A nanobody against an Acidiferrobacter protein-tyrosine-phosphatase

We begin with a 124-residue nanobody that lays its CDR3 loop along a strand of its target, a protein-tyrosine-phosphatase from Acidiferrobacter, with CDR2 resting alongside. The structures are computed, and every effect on binding is a prediction drawn from them, not a measurement.

The target sequence, possibly one domain of the protein: MYKRRARLAFASSSPALAERAARIALARGADWVEACSCPAGAVPSACDLLVTLDRAALEACPHLPPGCRHAHWPLSTSPTDADIVSRVDGLVGGMRLLARLDGSEAPGGTCRA

The starting binder: EVQLLESGGGEVQPGGSLRLSCAASGFTFSDSIMSWYRQAPGKQREWVSYISKDGYIEYAESVKGRFTISRDNAKNTLYLQMSSLRAEDTAVYYCAKSPDPDTIFINNDDGNVWGQGTLVTVKP

Numbering is sequential along each chain, not by an antibody scheme. Binder Ile104 and Ile106 form backbone hydrogen bonds with target His72 and His70. Binder Ile33, Tyr50, Ser52 and Tyr56 gather around target Pro74. Salt bridges link binder Glu58, Lys64, Asp102 and Asp110 to target Arg55, Glu59, Arg87 and Arg69, respectively. Each candidate makes replacements in the best binder so far, the incumbent, and is compared with it. Only improvements are carried forward.

Our first candidate is p.Tyr50Arg in CDR2, where the tyrosine hydrogen-bonds to target His72 and lies against His72 and Pro74. Predicted affinity turns out lower. The arginine finds no steady partner, and binder Ile33 and Ser52 lose Pro74, suggesting that the ring organizes this patch.

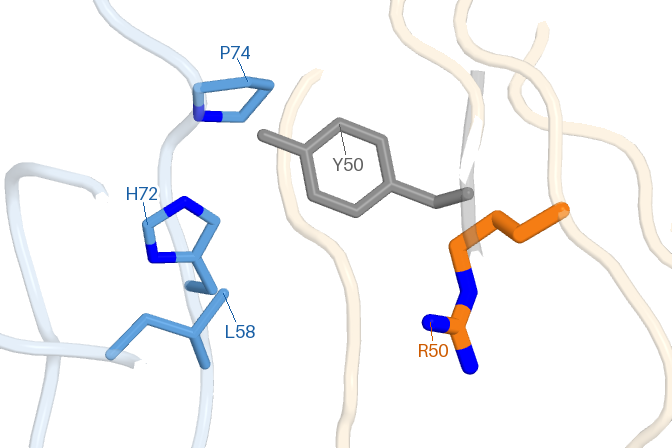
Binder p.Tyr50Arg, with the old side chain gray, the new one orange, and target Leu58, His72 and Pro74 blue. In every panel, a dashed line is a polar contact in that particular model; a bond that most other predictions lack is treated as absent in the text.

Next we pair p.Tyr56Ile with p.Asn108Glu. The tyrosine touches target Pro74, the asparagine target Arg69. In this model, the pair appears to improve binding, and it becomes the incumbent. Ile56 reaches both Pro74 and Leu75 of the target, while Glu108 only grazes Arg69. Better hydrophobic fit is plausible, though neither replacement is tested alone.

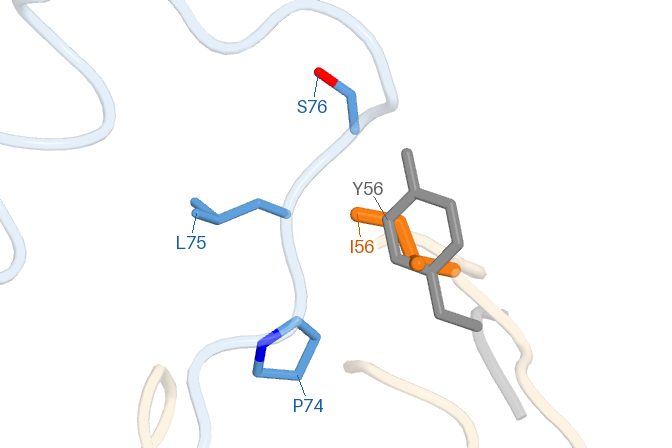
Binder p.Tyr56Ile with target Pro74, Leu75 and Ser76.

Now consider p.Ile104Tyr. Besides its backbone bond, the isoleucine rests on target His72 and Pro74. Predicted affinity falls sharply, and no reliable pose emerges. Perhaps the large ring cannot fit where the backbones meet.

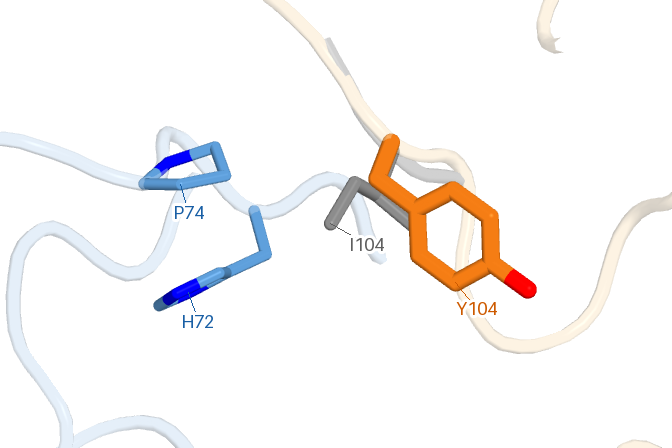
Binder p.Ile104Tyr with target His72 and Pro74.

Next door, p.Thr103Phe replaces a threonine that touches and hydrogen-bonds to target Trp73. The prediction is a large loss of affinity. Phenylalanine reaches target Trp73, Gly90 and Leu91, and binder Asp102 gains hydrogen bonds, but the bond to Trp73 disappears and binder Ile104 leaves target Pro74. The added contact apparently cannot substitute for a small, polar side chain.

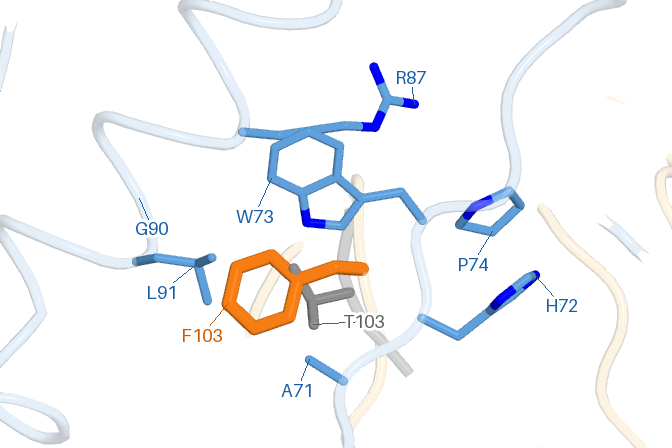
Binder p.Thr103Phe with target residues including Trp73, Gly90 and Leu91.

With p.Tyr59Arg, we change a CDR2 tyrosine that merely brushes target Arg55 and Glu59. The computed effect on binding is negative. The arginine makes no lasting contact, and the interface offers little explanation.

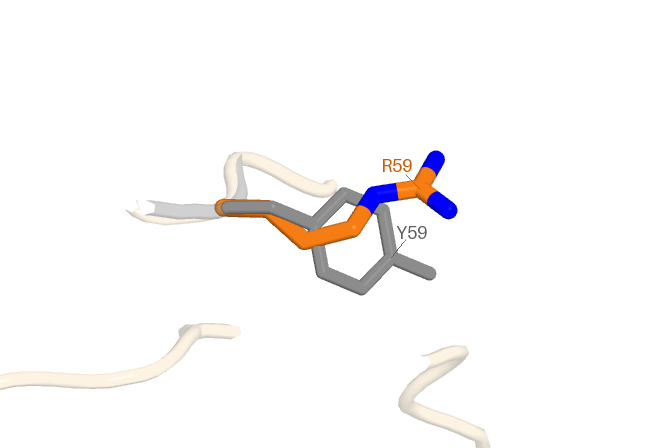
Binder p.Tyr59Arg in an overlay, with no target residue near enough to draw.

Then comes p.Ile104Leu, at the isoleucine lying on target His72 and Pro74. Predicted affinity turns out higher, making this the incumbent. Leucine keeps the backbone bond to His72 and adds no contact. Its different branching may suit the strand pairing, but the contacts do not establish that.

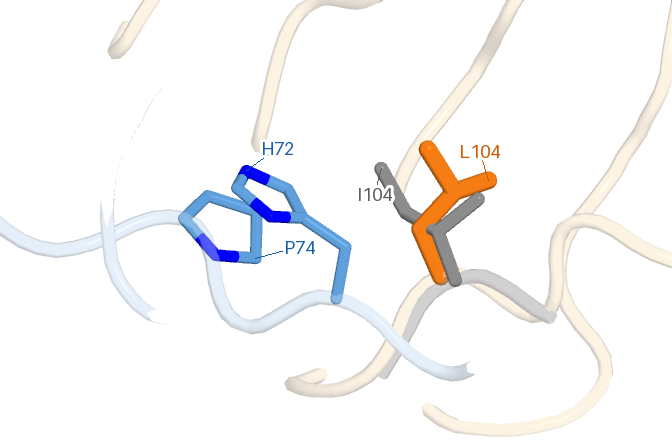
Binder p.Ile104Leu with target His72 and Pro74.

The next candidate combines p.Glu58Asp and p.Ile106Gln. The glutamate forms a salt bridge with target Arg55; the isoleucine touches target Leu58 and His70 and bonds to the latter's backbone. In this model, the binder appears much worse at binding. It has no dependable pose, and this pair alone cannot tell us which replacement is responsible.

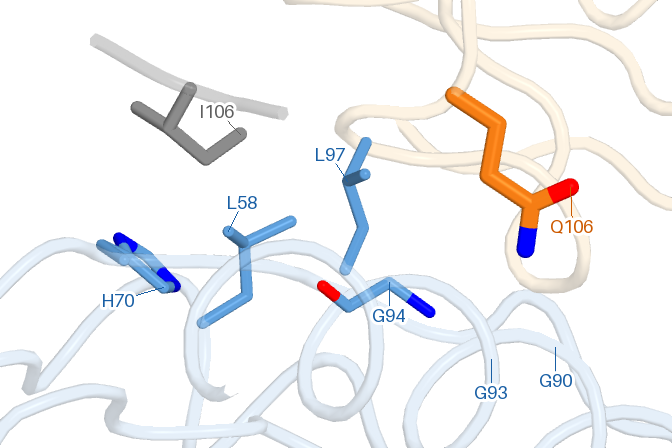
Binder p.Ile106Gln, from the pair, overlaid on the incumbent's pose with target residues including Leu58 and His70.

Now take p.Ile106Gln by itself, replacing the same neighbor of target Leu58 and His70. Predicted affinity falls steeply, again without a reliable pose. This replacement is therefore enough to do the damage, probably because a polar amide is a poor partner for Leu58.

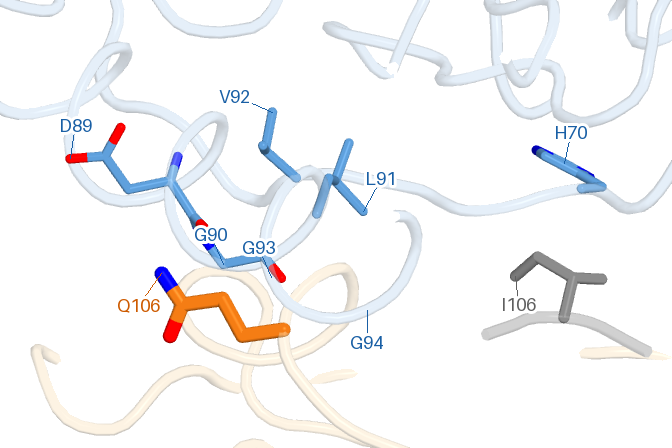
Binder p.Ile106Gln overlaid on the incumbent's pose, with target residues including His70, Gly90 and Leu91.

Back in CDR2, p.Ile56Ser changes the residue covering target Pro74 and Leu75. The prediction is a loss of affinity. Serine hardly reaches Pro74 and seems too small to cover this patch. Elsewhere some packing is gained, but binder Glu58 approaches the like-charged target Glu59.

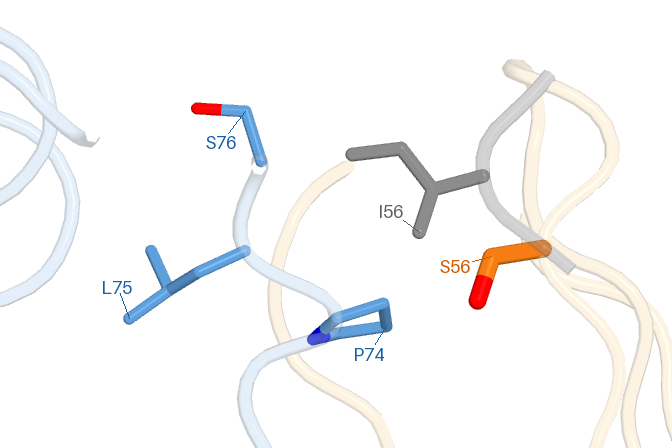
Binder p.Ile56Ser with target Pro74, Leu75 and Ser76.

We next combine p.Ile56Gln, at that Pro74 and Leu75 contact, with p.Asp102Trp, at the salt bridge to target Arg87. The computed effect is strongly negative. The binder docks differently, with Gln56 on target Arg100 and Trp102 on target Arg69. Losing either original interaction could contribute.

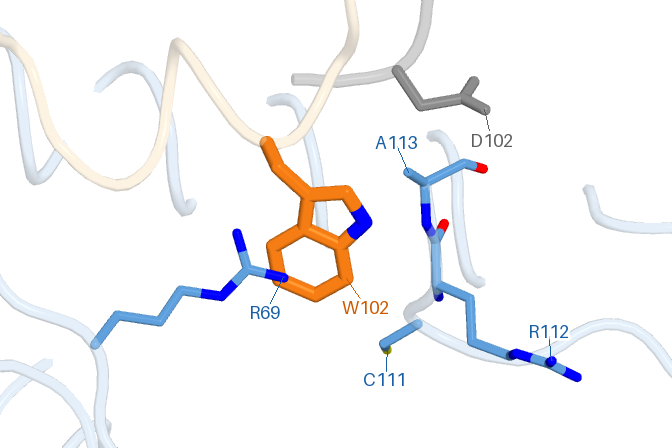
Binder p.Asp102Trp in an overlay with target Arg69, Cys111, Arg112 and Ala113.

What about p.Ile56Trp, again at the isoleucine on target Pro74 and Leu75? Predicted affinity turns out much lower. Tryptophan lies against target Ser76 instead. It seems too bulky for the original spot, so hydrophobicity alone is probably insufficient.

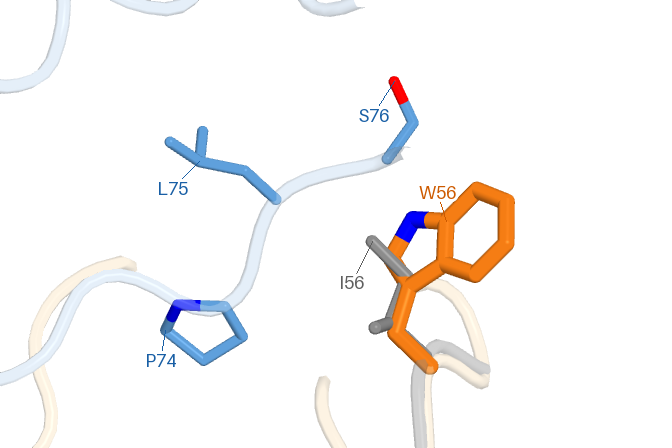
Binder p.Ile56Trp with target Pro74, Leu75 and Ser76.

In CDR3, p.Glu108Asp and p.Gly111Tyr replace residues with no steady target contact. In this model, binding appears better, and both join the incumbent. Neither new residue holds a contact here. Binder Asn107 gains a hydrogen bond to the backbone of target His70, and target Leu58 trades binder Ile106 for Glu58. An indirect effect on loop shape is possible, but we cannot assign it to either replacement.

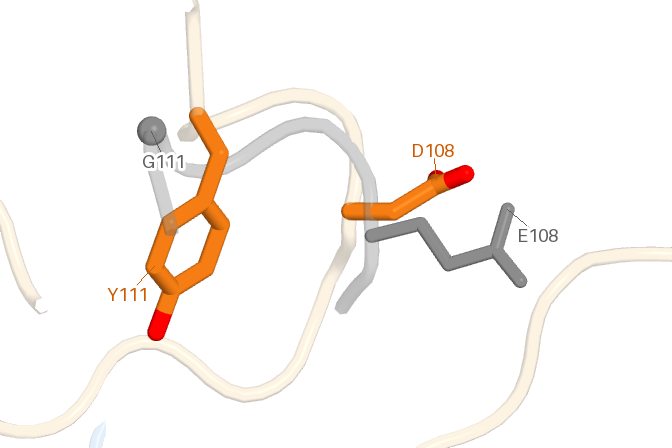
Binder p.Glu108Asp and p.Gly111Tyr, with no target residue near enough to draw.

Now we pair p.Tyr50Thr with p.Leu104Asp. Both old residues touch and hydrogen-bond to target His72, and the tyrosine also meets Pro74. Predicted affinity falls a long way. The binder relocates, with Thr50 on target Leu97 and Asp104 skimming target Leu98, presumably because its grip around His72 is gone.

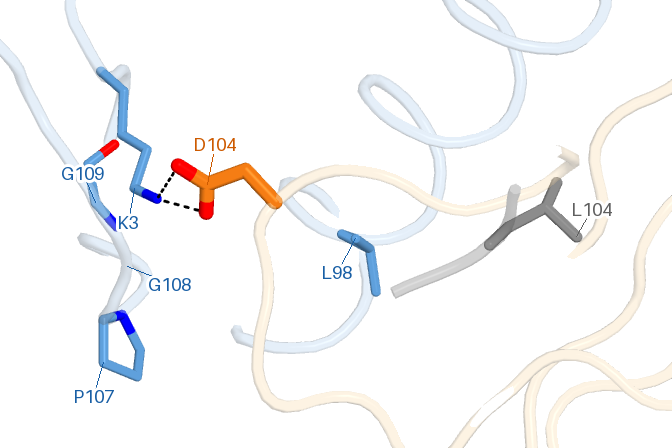
Binder p.Leu104Asp in an overlay with target residues including Lys3, Leu98 and Pro107.

Another candidate joins p.Leu104Lys and p.Phe105Glu, where the old residues sit against target His72 and Ala71, respectively. The prediction is a large loss of affinity, with no trustworthy pose. Burying charges along this hydrophobic stretch of the binder is probably costly, though we cannot separate their effects.

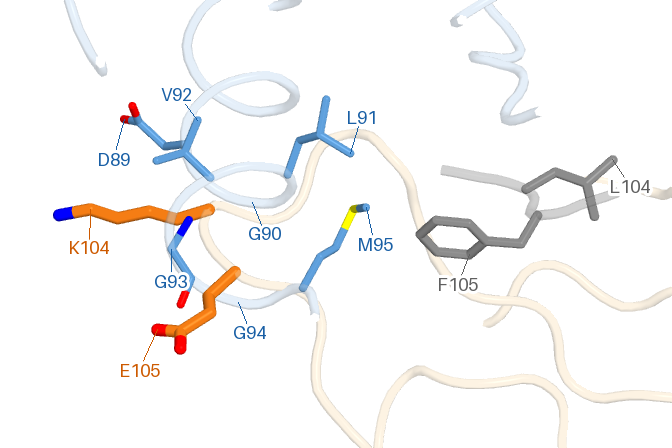
Binder p.Leu104Lys and p.Phe105Glu overlaid on the incumbent's pose, with target Asp89 through Met95.

With p.Glu58Tyr, we replace a glutamate that pairs with target Arg55, touches Leu58 and lies near Glu59. The computed effect on binding is strongly negative. The pose shifts, and tyrosine meets target Arg96, Leu97 and Arg100, hydrogen-bonding to Arg100. The salt bridge likely helps position the binder, despite the like charge nearby.

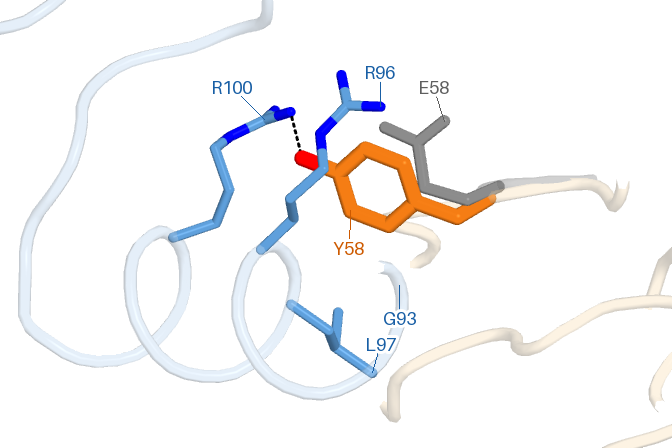
Binder p.Glu58Tyr in an overlay with target Gly93, Arg96, Leu97 and Arg100.

Consider p.Ile56Lys, where the incumbent's isoleucine touches target Pro74. Predicted affinity turns out about unchanged, so isoleucine stays. In a shifted pose, lysine lies along target Pro74 and Leu75 and hydrogen-bonds to the Leu75 backbone, while other contacts come and go. Its hydrocarbon stem may stand in for isoleucine.

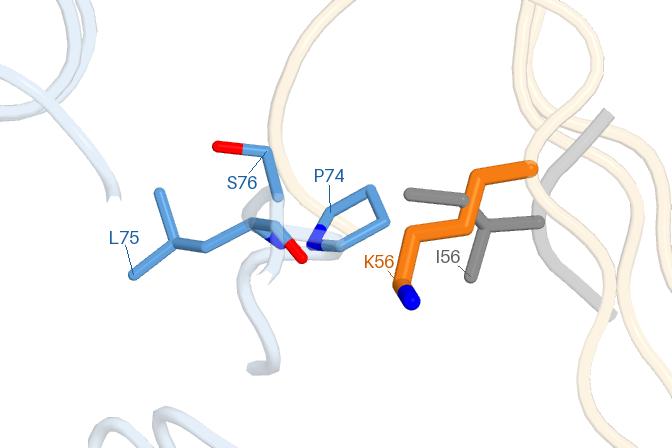
Binder p.Ile56Lys with target Pro74, Leu75 and Ser76.

Next, p.Asp100Asn changes a CDR3 aspartate with no lasting target contact. In this model, it appears to leave the binder better at binding, and we carry it forward. Asparagine only brushes target Gly90. In the binder's framework, Trp47 gains contact with target Glu59 and Glu61 pairs with target Arg55, while Lys64 loses its salt bridge. Removing the charge may help indirectly, but the cause is uncertain.

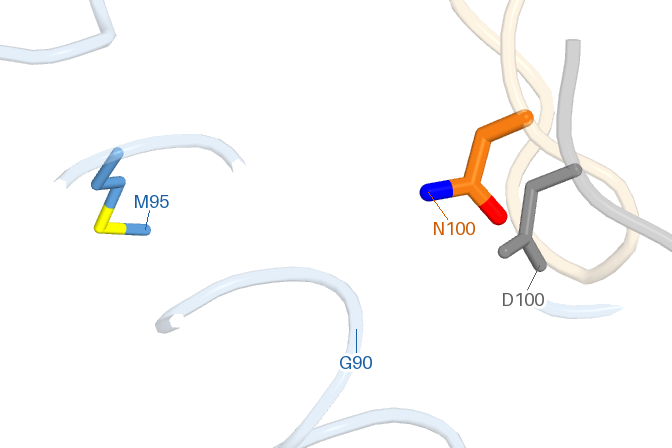
Binder p.Asp100Asn with target Gly90 and Met95.

Now take p.Tyr111Arg. In the current incumbent, this tyrosine rests against target Arg69. Predicted affinity falls sharply. The binder adopts another pose, and Arg111 has no steady partner. Lost ring packing and repulsion from Arg69 are both plausible reasons.

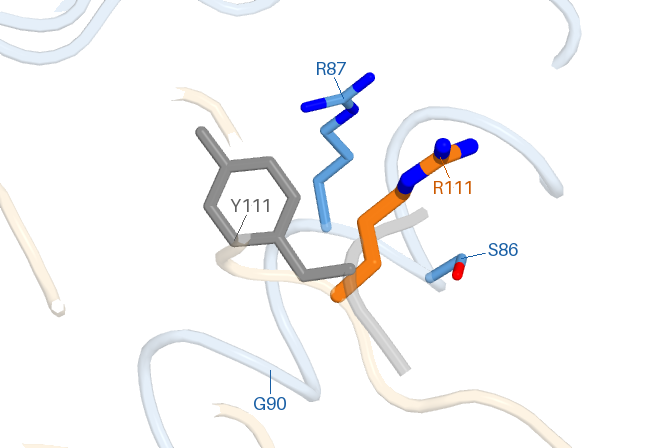
Binder p.Tyr111Arg in an overlay with target Ser86, Arg87 and Gly90.

The best design overall carries p.Tyr56Ile, p.Asp100Asn, p.Ile104Leu, p.Asn108Asp and p.Gly111Tyr. It is predicted to bind far better than the starting design, and its interface is modeled with confidence.

Its sequence: EVQLLESGGGEVQPGGSLRLSCAASGFTFSDSIMSWYRQAPGKQREWVSYISKDGIIEYAESVKGRFTISRDNAKNTLYLQMSSLRAEDTAVYYCAKSPNPDTLFINDDDYNVWGQGTLVTVKP

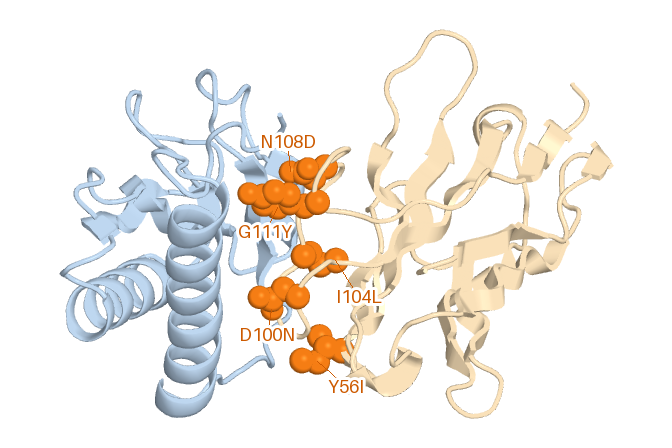
The whole final complex, with the target pale blue, the binder pale orange and side chains that differ from the start as orange spheres.

So what does this target want? The predictions favor a CDR3 whose backbone pairs with target His70 and His72, with aliphatic side chains at binder positions 104 and 106, leucine and isoleucine being the best tried. Between them, binder Phe105 covers target Leu49 and Ala71, while small, polar Thr103 bonds to target Trp73. Around target Pro74, they favor binder Tyr50 and an aliphatic surface at position 56, which isoleucine or lysine can supply.

Near the target's arginines, the favored design is mostly acidic: binder Glu58 and Glu61 face Arg55, Asp102 meets Arg87, and Asp108 and Asp110 pair with Arg69, which Tyr111 also touches. At binder position 100, however, neutral asparagine is preferred. The predictions argue against aromatic rings at binder positions 58, 103 and 104, serine or tryptophan at 56, polar or charged replacements across 104 to 106, and arginine at 50, 59 or 111.